# A nanobody against a Flavobacterium nuclear transport factor 2 family protein

Our target is a nuclear transport factor 2 family protein from Flavobacterium, or possibly one domain of it: MKSSDTKESSIRAVLTNYFNGIYNGDVPLLQSVFYSQAIIGFDLSGETHFKTLNQYLEGVKNRKSPKELGEEFKMKIISLEIINNTAMAKVQVPIFEYDYYDFLSLIVVDGKWVISNKLASKVN

Our starting nanobody, numbered sequentially along its chain: QVQLQESGGGLVQAGGSLRLSCAASGSIADVELQTWYRQAPGKQREWVATMFRSGRVKYASSVEGRFTLSRDNAKNTVYLQMNSLKPEDTAVYYCNLETMLGDYWGQGTQVTVSS

Backbone model:
């Protein structure tokens, strides 16, 4: 069984790539951190919505990135819990002058940690 | 579903002004960014300006100081005031609203600046 320190550093690397993917609008990097069939859910003004990974990535591709718009990088990991080859992370993703929080579920697929589920909501 | 209607395009002589409007047909409460793009024949679409939720605006260097982006929240309308127009500003101008659900595009309005 791998130690939790090794798993934690691997998961933190995935989350760092997730943050950089969003900040830079880097679609290949973002795609690399997700399971191909990841579910993207979000709460918009009390309504639940879902996207496929491809729909989410298309949105990232078609917009100016936070970096291009001159926003400061303020993304951070709030908490991380690891049980064997599964994990749950709560992260903060402040972009476009909204304060987003994501719940991310992670799992090992083919020896690699990937995000299998993203649930996002904005808090202001 | 939000639909966007651009208006205010036309023919103007160099040095003149035009004001483009982008009216939304439905709620834009969850809009993240309000952006104008333009596309001249045979060229790639060019970013012009983006307004944030706060009303802060970032402009492309080619238009900064000449164009002003503003909005009227009561009318769900975004405006692009274009002053000191140049022939290089000739293009179809598109309004874009970016949301977490996706983005919405208008059909475009033609701006032609004659020398």
């Amino acid at each position: 069984m791998k130690s939790s320190d090794t798993k934690e550093s691997s998961i933190r690397a995935v989350l760092t790539n997730y943050f950089n993917g969003i900040y830079n609008g880097d679609v290949p990097l973002l795609q690399s951190v997700f399971y191909s069939q990841a579910i993207i859910g979000f709460d918009l003004s009390g309504e639940t919505h879902f996207k496929t990974l491809n729909q989410y990535l298309e949105g990232v591709k078609n917009r100016k990135s936070p970096k291009e718009l001159g926003e400061e990088f303020k993304m951070k990991i709030i908490s991380l819990e690891i049980i064997n080859n599964t994990a749950m992370a709560k992260v903060q993703v402040p972009i476009f002058e909204y304060d987003y929080y994501d719940f991310l579920s992670l799992i090992v697929v083919d020896g690699k940690w990937v995000i299998s589920n993203k649930l996002a909501s904005k808090v202001n | 579903q939000v639909q966007l209607q651009e208006s205010g395009g036309g023919l103007v002589q160099a040095g003149g002004s035009l004001r483009l409007s982008c009216a939304a047909s439905g709620s834009i409460a969850d809009v993240e960014l309000q952006t104008w793009y333009r596309q001249a024949p045979g060229k790639q679409r060019e970013w012009v300006a983006t307004m944030f939720r706060s009303g802060r605006v970032k402009y492309a260097s080619s238009v900064e100081g000449r164009f002003t982006l503003s909005r009227d929240n009561a009318k769900n309308t975004v405006y692009l005031q274009m002053n000191s127009l140049k022939p290089e500003d000739t293009a179809v101008y598109y309004c874009n609203l970016e949301t977490m659900l996706g983005d919405y595009w208008g059909q475009g309005t033609q701006v032609t600046v004659s020398s």

Every structure here, and every gain or loss in binding, comes from a computer prediction rather than a measurement.

## Round 1: Position 101

We begin in the binder's CDR3 with Leu101 to Arg, and the result is a predicted loss. Leucine rests against the target's Phe42, Leu44 and His49. Arginine finds a salt bridge to target Glu47, but of those three it keeps only His49. In this setting, the charge pair apparently doesn't repay the hydrophobic contact given up, so we keep the starting design.

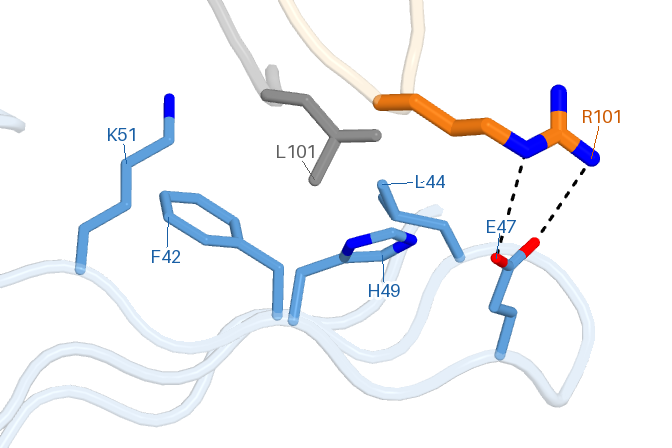
Leu101 to Arg near target Phe42, Leu44, Glu47 and His49, with the old side chain gray, the new one orange and target residues blue. Here and below, any dashes link polar atoms that lie close in one sampled model; the discussion ignores those that don't recur across predictions.

## Round 2: Positions 30, 32, 54 and 58

Next come four swaps: Asp30 to Glu, Glu32 to Lys, Ser54 to His and Lys58 to Val. Predicted binding is essentially unchanged, and we take none of them. In CDR1, Glu30 pairs with target Lys122 and hydrogen-bonds to Ser45, while Lys32 gives up a hydrogen bond to target Tyr100 and sits near the like-charged Arg63. In CDR2, His54 and Val58 only graze the target. These effects may cancel.

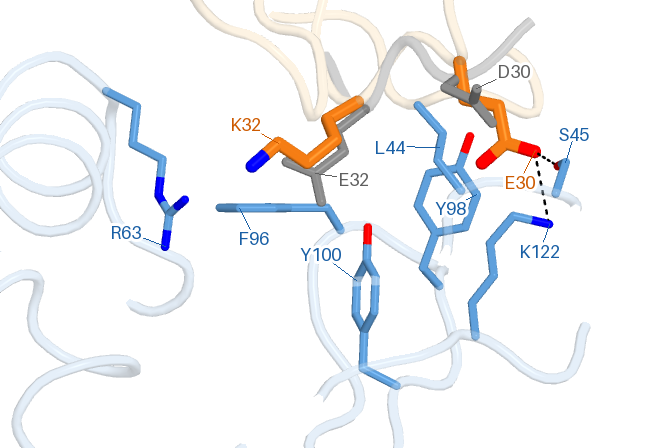
Glu32 to Lys and Asp30 to Glu, with target Ser45, Arg63, Tyr100 and Lys122.

## Round 3: Position 52

Phe52 to Leu, in CDR2, brings a predicted gain. Leucine lets go of target Leu69 but still lies against Glu71, Phe96 and Glu97. Meanwhile the binder's Arg53 adds a backbone hydrogen bond to target Glu97, and its Arg56 bonds to the backbone of target Leu69. Perhaps the smaller side chain lets the loop settle. Leu52 enters our working design, the best so far.

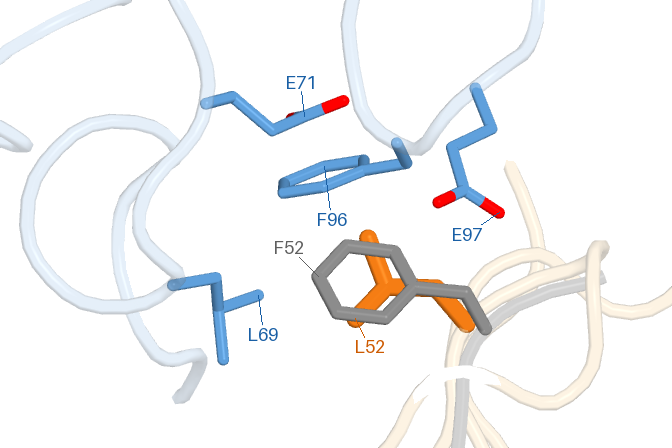
Phe52 to Leu beside target Leu69, Glu71, Phe96 and Glu97.

## Round 4: Positions 32, 56, 101 and 102

Now take Glu32 to Thr, Arg56 to Asn, Leu101 to Trp and Gly102 to Tyr. Together they give a predicted loss. Both new aromatics meet the target's His49, but Thr32 lacks the bond to target Tyr100, and Asn56 reduces the salt bridge with target Glu97 to a hydrogen bond. Those polar links may outweigh the added packing, though we can't single out one swap.

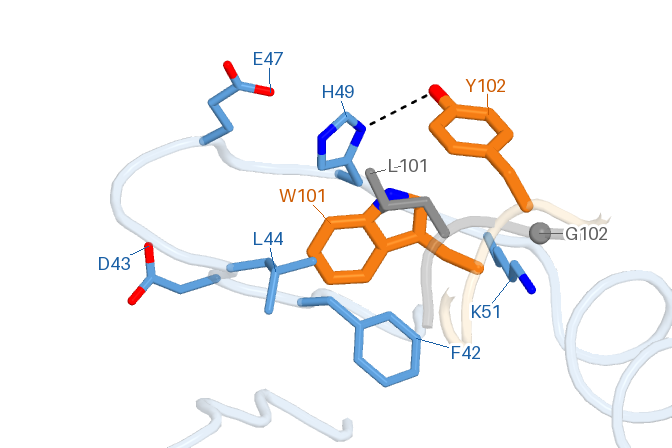
Leu101 to Trp and Gly102 to Tyr near target Phe42, His49 and Lys51.

## Round 5: Position 102

With Gly102 to Ala, the prediction holds about level. Glycine just brushes the target's Lys51, and alanine has no lasting contact at all. This CDR3 position seems peripheral, and the working design keeps its glycine.

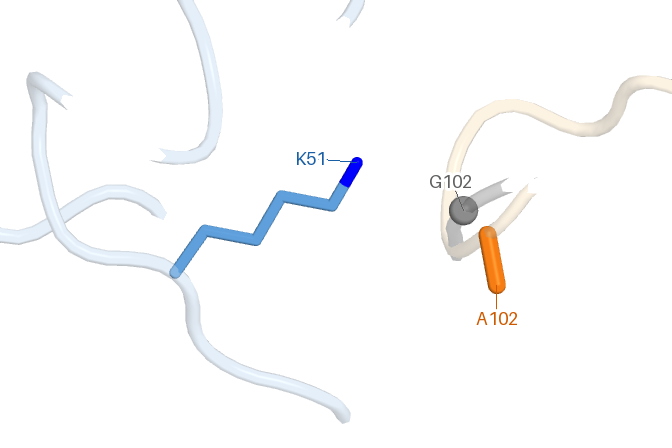
Gly102 to Ala near target Lys51.

## Round 6: Position 33

Leu33 to Lys, in CDR1, produces a large predicted loss. Leucine nestles against the target's Leu69 and Phe96; with lysine, the model can't place the binder reliably. We have no new contacts to read, but a positive charge plausibly sits badly on this hydrophobic patch, close to target Arg63 and Lys64.

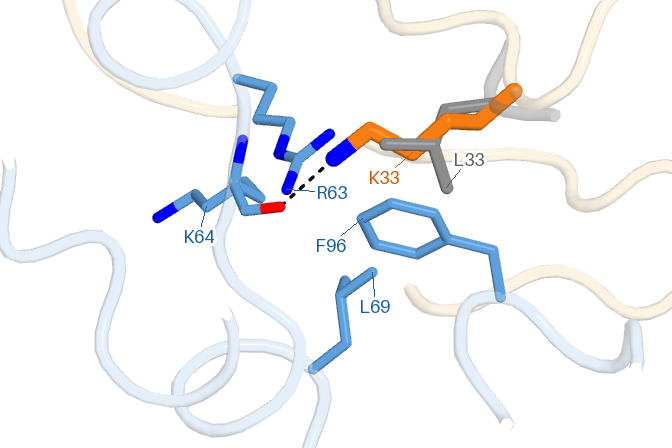
Leu33 to Lys, with target Arg63, Lys64, Leu69 and Phe96.

## Round 7: Position 33

What about Leu33 to Trp? This too is a large predicted loss, and again no trustworthy arrangement of the complex emerges. So hydrophobicity alone isn't enough. The space by the target's Leu69 and Phe96 may simply be too tight for an indole ring.

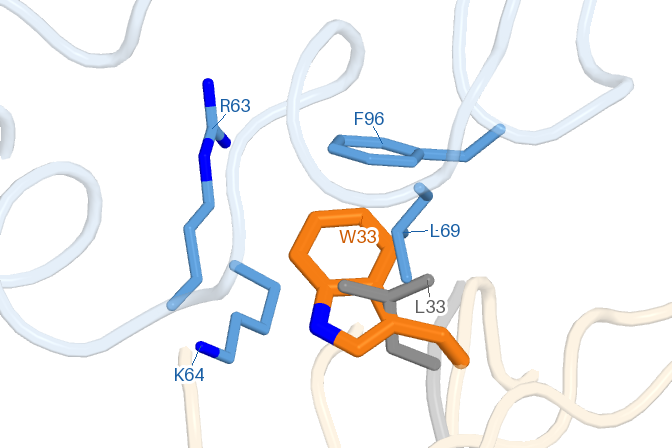
Leu33 to Trp, with target Arg63, Lys64, Leu69 and Phe96.

## Round 8: Positions 50, 52, 53 and 102

Here we combine Thr50 to Ser, Leu52 to Glu, Arg53 to Ser and Gly102 to Glu, and the predicted loss is large. Glu52 faces the target's Glu71 and Glu97, so repulsion is a natural suspect. But Ser50 also loosens the hold on target Leu69, and Ser53 lacks arginine's bond to the Glu97 backbone, so the cost may be shared.

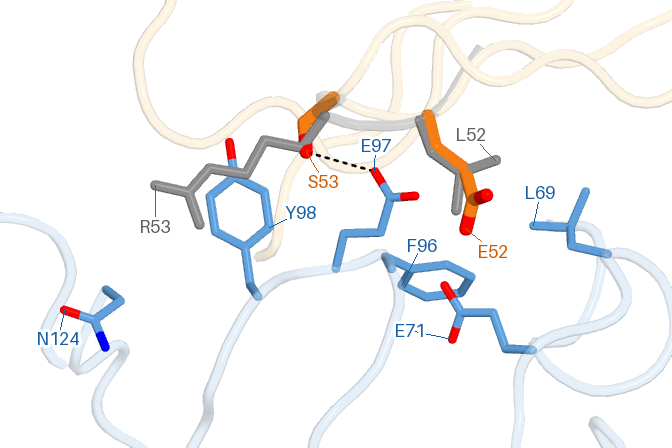
Leu52 to Glu and Arg53 to Ser near target Glu71, Phe96, Glu97 and Tyr98.

## Round 9: Positions 29, 32, 50 and 100

Ala29 to Val, Glu32 to Val, Thr50 to Phe and Met100 to Leu add up to a large predicted loss. The binder shifts on the target. Val29 and Leu100 find hydrophobic partners, but Val32 loses the target's Tyr98 and Tyr100, and Phe50 hardly reaches Leu69. The binder's Leu33 also leaves target Phe96. The new packing seems to come at the expense of the original fit.

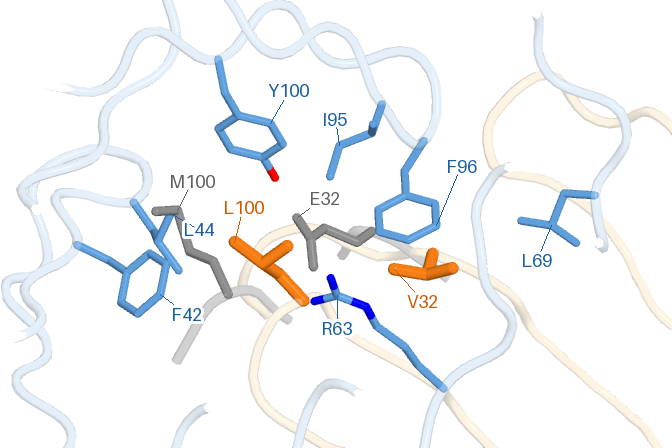
Met100 to Leu and Glu32 to Val among target Phe42, Leu44, Phe96 and Tyr100.

## Round 10: Position 54

A single CDR2 swap, Ser54 to Ile, causes a large predicted loss. Serine holds the target's Glu97 through both its backbone and its hydroxyl. Isoleucine keeps the backbone bond but offers the carboxylate only hydrocarbon. That suggests a small hydrogen-bond donor suits this spot.

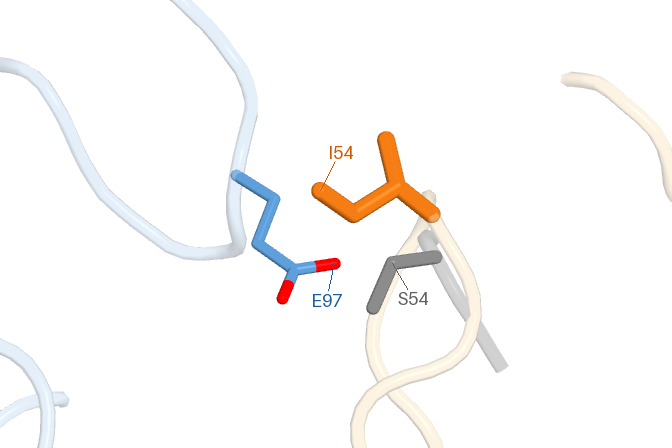
Ser54 to Ile beside target Glu97.

## Round 11: Position 98

Turning to CDR3, Glu98 to Asn yields a predicted gain. Glutamate only skims the target's Gly59 and Arg63, and asparagine is just as lightly engaged with Asn62 and Arg63. Farther off, the binder's Asp30 now rests on target Lys122. The contacts don't really explain this result, but Asn98 joins the working design.

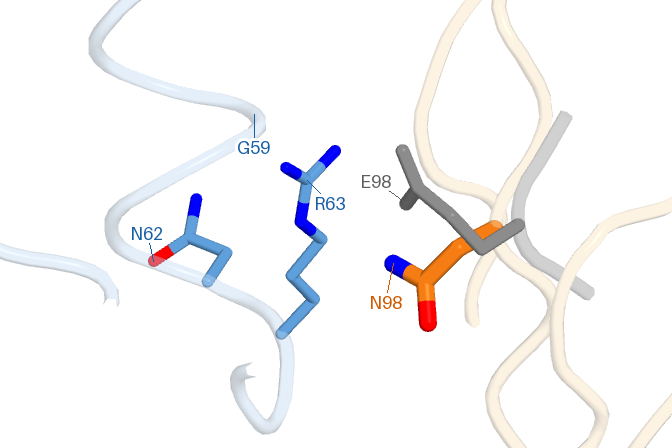
Glu98 to Asn near target Gly59, Asn62 and Arg63.

## Round 12: Positions 33, 100, 101 and 102

Now we make Leu33 to Gln, Met100 to Lys, Leu101 to Arg and Gly102 to Ile. The set delivers a predicted gain, and all four go into the working design.

Gln33, neutral and slender, keeps the target's Leu69 and Phe96 and adds a hydrogen bond to the Lys64 backbone. Lys100 preserves methionine's contacts with target Phe42, Leu44, Tyr100 and Lys51, despite the like-charged Arg63 nearby. Arg101 lies only against target His49, and Ile102 has no stable partner. Glutamine's bond is an appealing explanation, but it isn't isolated. And notice that Arg101 was a predicted loss on its own: either context matters, or the other swaps compensate.

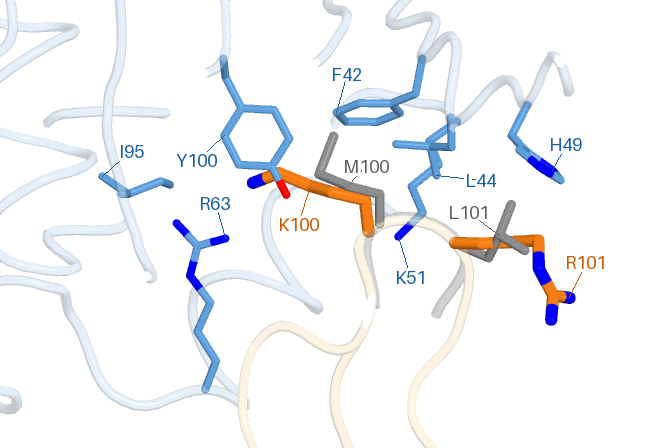
Met100 to Lys and Leu101 to Arg, with target Phe42, Leu44, His49, Arg63 and Tyr100.

## Round 13: Positions 33, 98, 100 and 101

We follow with Gln33 to Leu, Asn98 to Gln, Lys100 to Arg and Arg101 to Ala, which come out as a predicted loss. Leu33 gives up the bond to target Lys64. Arg100 reaches the target's Tyr18 and Asp102, but leaves Leu44 and Lys51 and approaches the positive Lys118. Gln98 and Ala101 make new bonds to target Asn62 and Lys51, apparently without making up the difference.

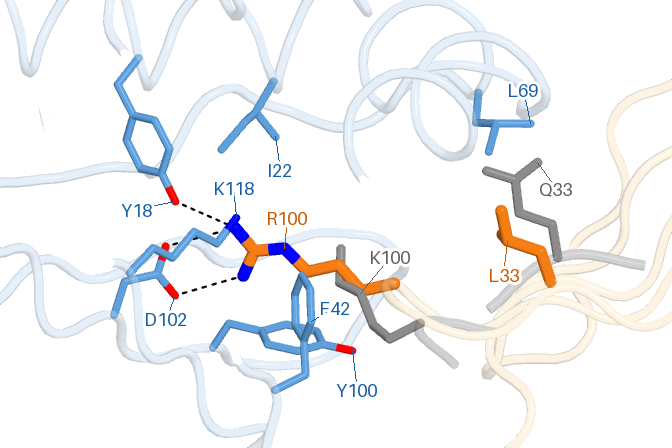
Lys100 to Arg and Gln33 to Leu, with target Tyr18, Phe42, Leu69, Asp102 and Lys118.

## Round 14: Position 32

Glu32 to Asp removes just one methylene, yet the predicted loss is large. Aspartate still bonds to the target's Tyr100 and even gains a salt bridge with Lys122. However, it no longer lies against target Tyr98, and the binder's Asp30 loses its bond to target Ser45. Glutamate's reach seems to matter here, since keeping the charge isn't enough.

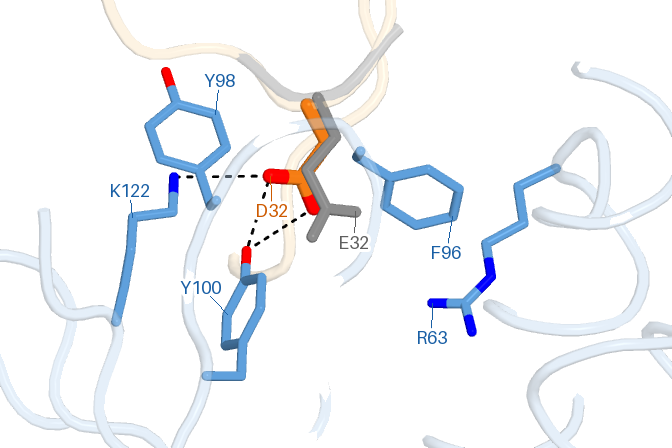
Glu32 to Asp among target Phe96, Tyr98, Tyr100 and Lys122.

## Round 15: Position 50

For Thr50 to Leu, in CDR2, we see a predicted loss. Leucine adds the target's Lys64 to threonine's contact with Leu69. But look at the neighbours: the binder's Gln33 comes off target Leu69 and Phe96, and its Leu52 comes off Glu71. The larger side chain probably props this part of the interface apart.

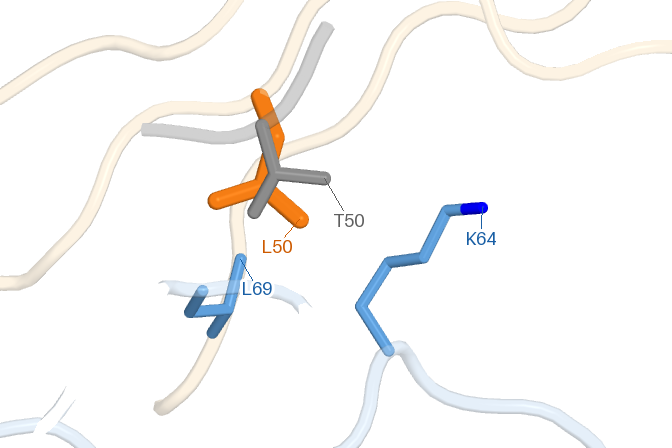
Thr50 to Leu beside target Lys64 and Leu69.

## Round 16: Position 98

Asn98 to Tyr leads to a predicted loss. Where asparagine makes only glancing contact, tyrosine leans on the target's Arg63 and hydrogen-bonds to it. Yet the binder's Lys100 leaves target Phe42 for Glu47, and its Arg53 loses a bond to target Asn124. Making room for the ring may disturb more useful contacts.

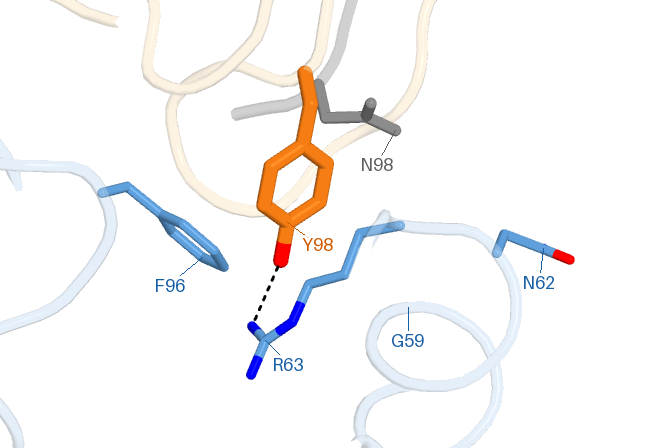
Asn98 to Tyr near target Gly59, Asn62, Arg63 and Phe96.

## Round 17: Positions 33, 98, 100 and 101

Consider Gln33 to Leu, Asn98 to Ala, Lys100 to Met and Arg101 to Leu. The outcome is a large predicted loss. Met100 and Leu101 pack broadly around the target's Phe42, but Leu33 keeps only Phe96, Ala98 has no consistent contact, and the binder's Asp30 loses its salt bridge to target Lys122. A weaker CDR1 grip may outweigh the extra CDR3 packing.

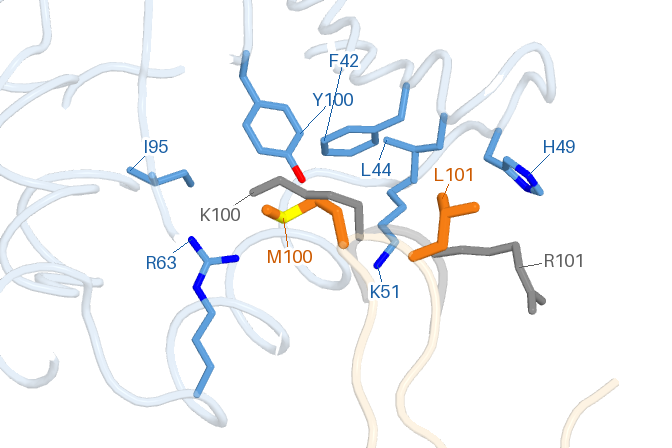
Lys100 to Met and Arg101 to Leu, with target Phe42, Leu44, His49, Ile95 and Tyr100.

## Round 18: Positions 53, 54, 98 and 100

A set of Arg53 to Tyr, Ser54 to Ala, Asn98 to Arg and Lys100 to Phe gives a large predicted loss. Tyr53 drops the bonds to target Asn124, Ala54 has no hydroxyl for target Glu97, and the binder's Arg56 loses its salt bridge there. Arg98 reaches target Gly59, while Phe100 leaves target Phe42. The thinner network around Glu97 echoes round 10 and probably contributes.

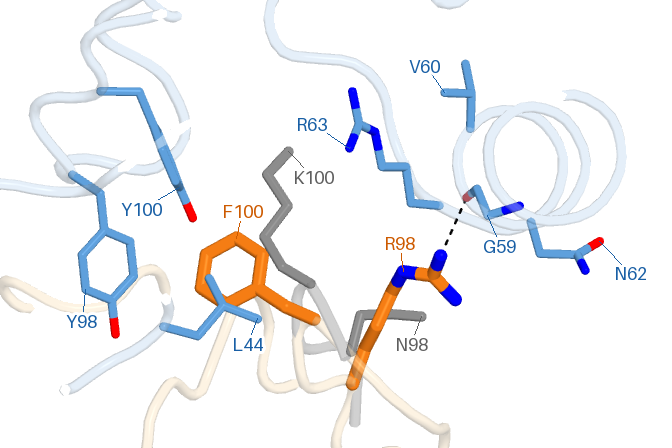
Lys100 to Phe and Asn98 to Arg near target Leu44, Gly59, Arg63 and Tyr100.

## Round 19: Position 50

Thr50 to Ile registers as a predicted loss. Isoleucine branches like threonine but is larger and has no hydroxyl. It touches the target's Lys64 as well as Leu69, while the binder's Leu52 pulls away from target Glu71 and Phe96. As with leucine, extra bulk seems to cost the neighbours their fit.

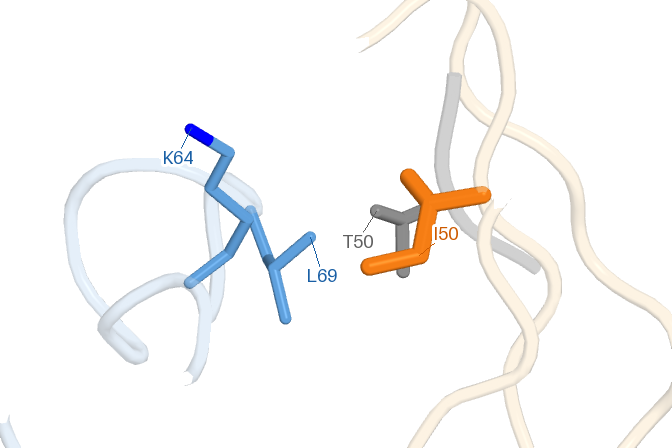
Thr50 to Ile beside target Lys64 and Leu69.

## What this target asks of a binder

Our best design is the one from round 12. It carries Gln33, Leu52, Asn98, Lys100, Arg101 and Ile102, with a confidently modelled interface and a large predicted gain over the start.

Here is its sequence: QVQLQESGGGLVQAGGSLRLSCAASGSIADVEQQTWYRQAPGKQREWVATMLRSGRVKYASSVEGRFTLSRDNAKNTVYLQMNSLKPEDTAVYYCNLNTKRIDYWGQGTQVTVSS

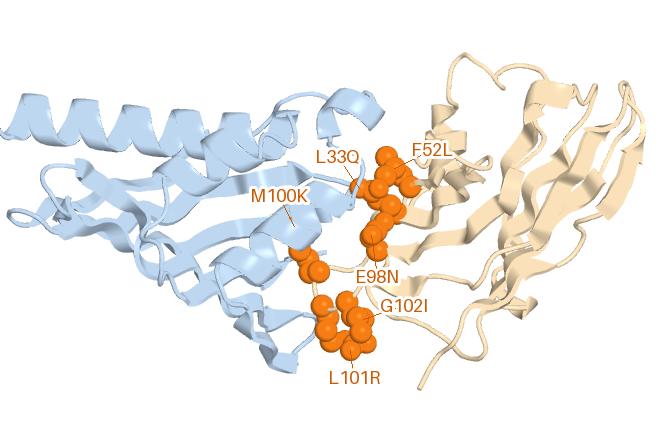
The whole final complex, with the target pale blue, the binder pale orange and side chains that differ from the start as orange spheres.

In CDR1, the predictions favor a full-length glutamate at 32, spanning the target's Phe96, Tyr98 and Tyr100, with Asp30 near target Lys122. Position 33 wants a neutral, medium-sized side chain against target Leu69 and Phe96, such as leucine or glutamine, and neither lysine nor tryptophan.

In CDR2, they favor a compact threonine at 50, leucine at 52, and hydrogen-bond donors around target Glu97, supplied by Arg53, Ser54 and Arg56. They argue against a hydrophobic residue at 54 and, less directly, an acid at 52.

In CDR3, they favor a small neutral amide at 98 and a long, unbranched side chain at 100 lying on the target's Phe42, Leu44 and Tyr100. The best choice at 101 may depend on its neighbours, and 102 appears to contribute little directly. Above all, the predictions warn against extra bulk at 50 and 98, where a side chain gains contacts of its own while other binder residues lose theirs.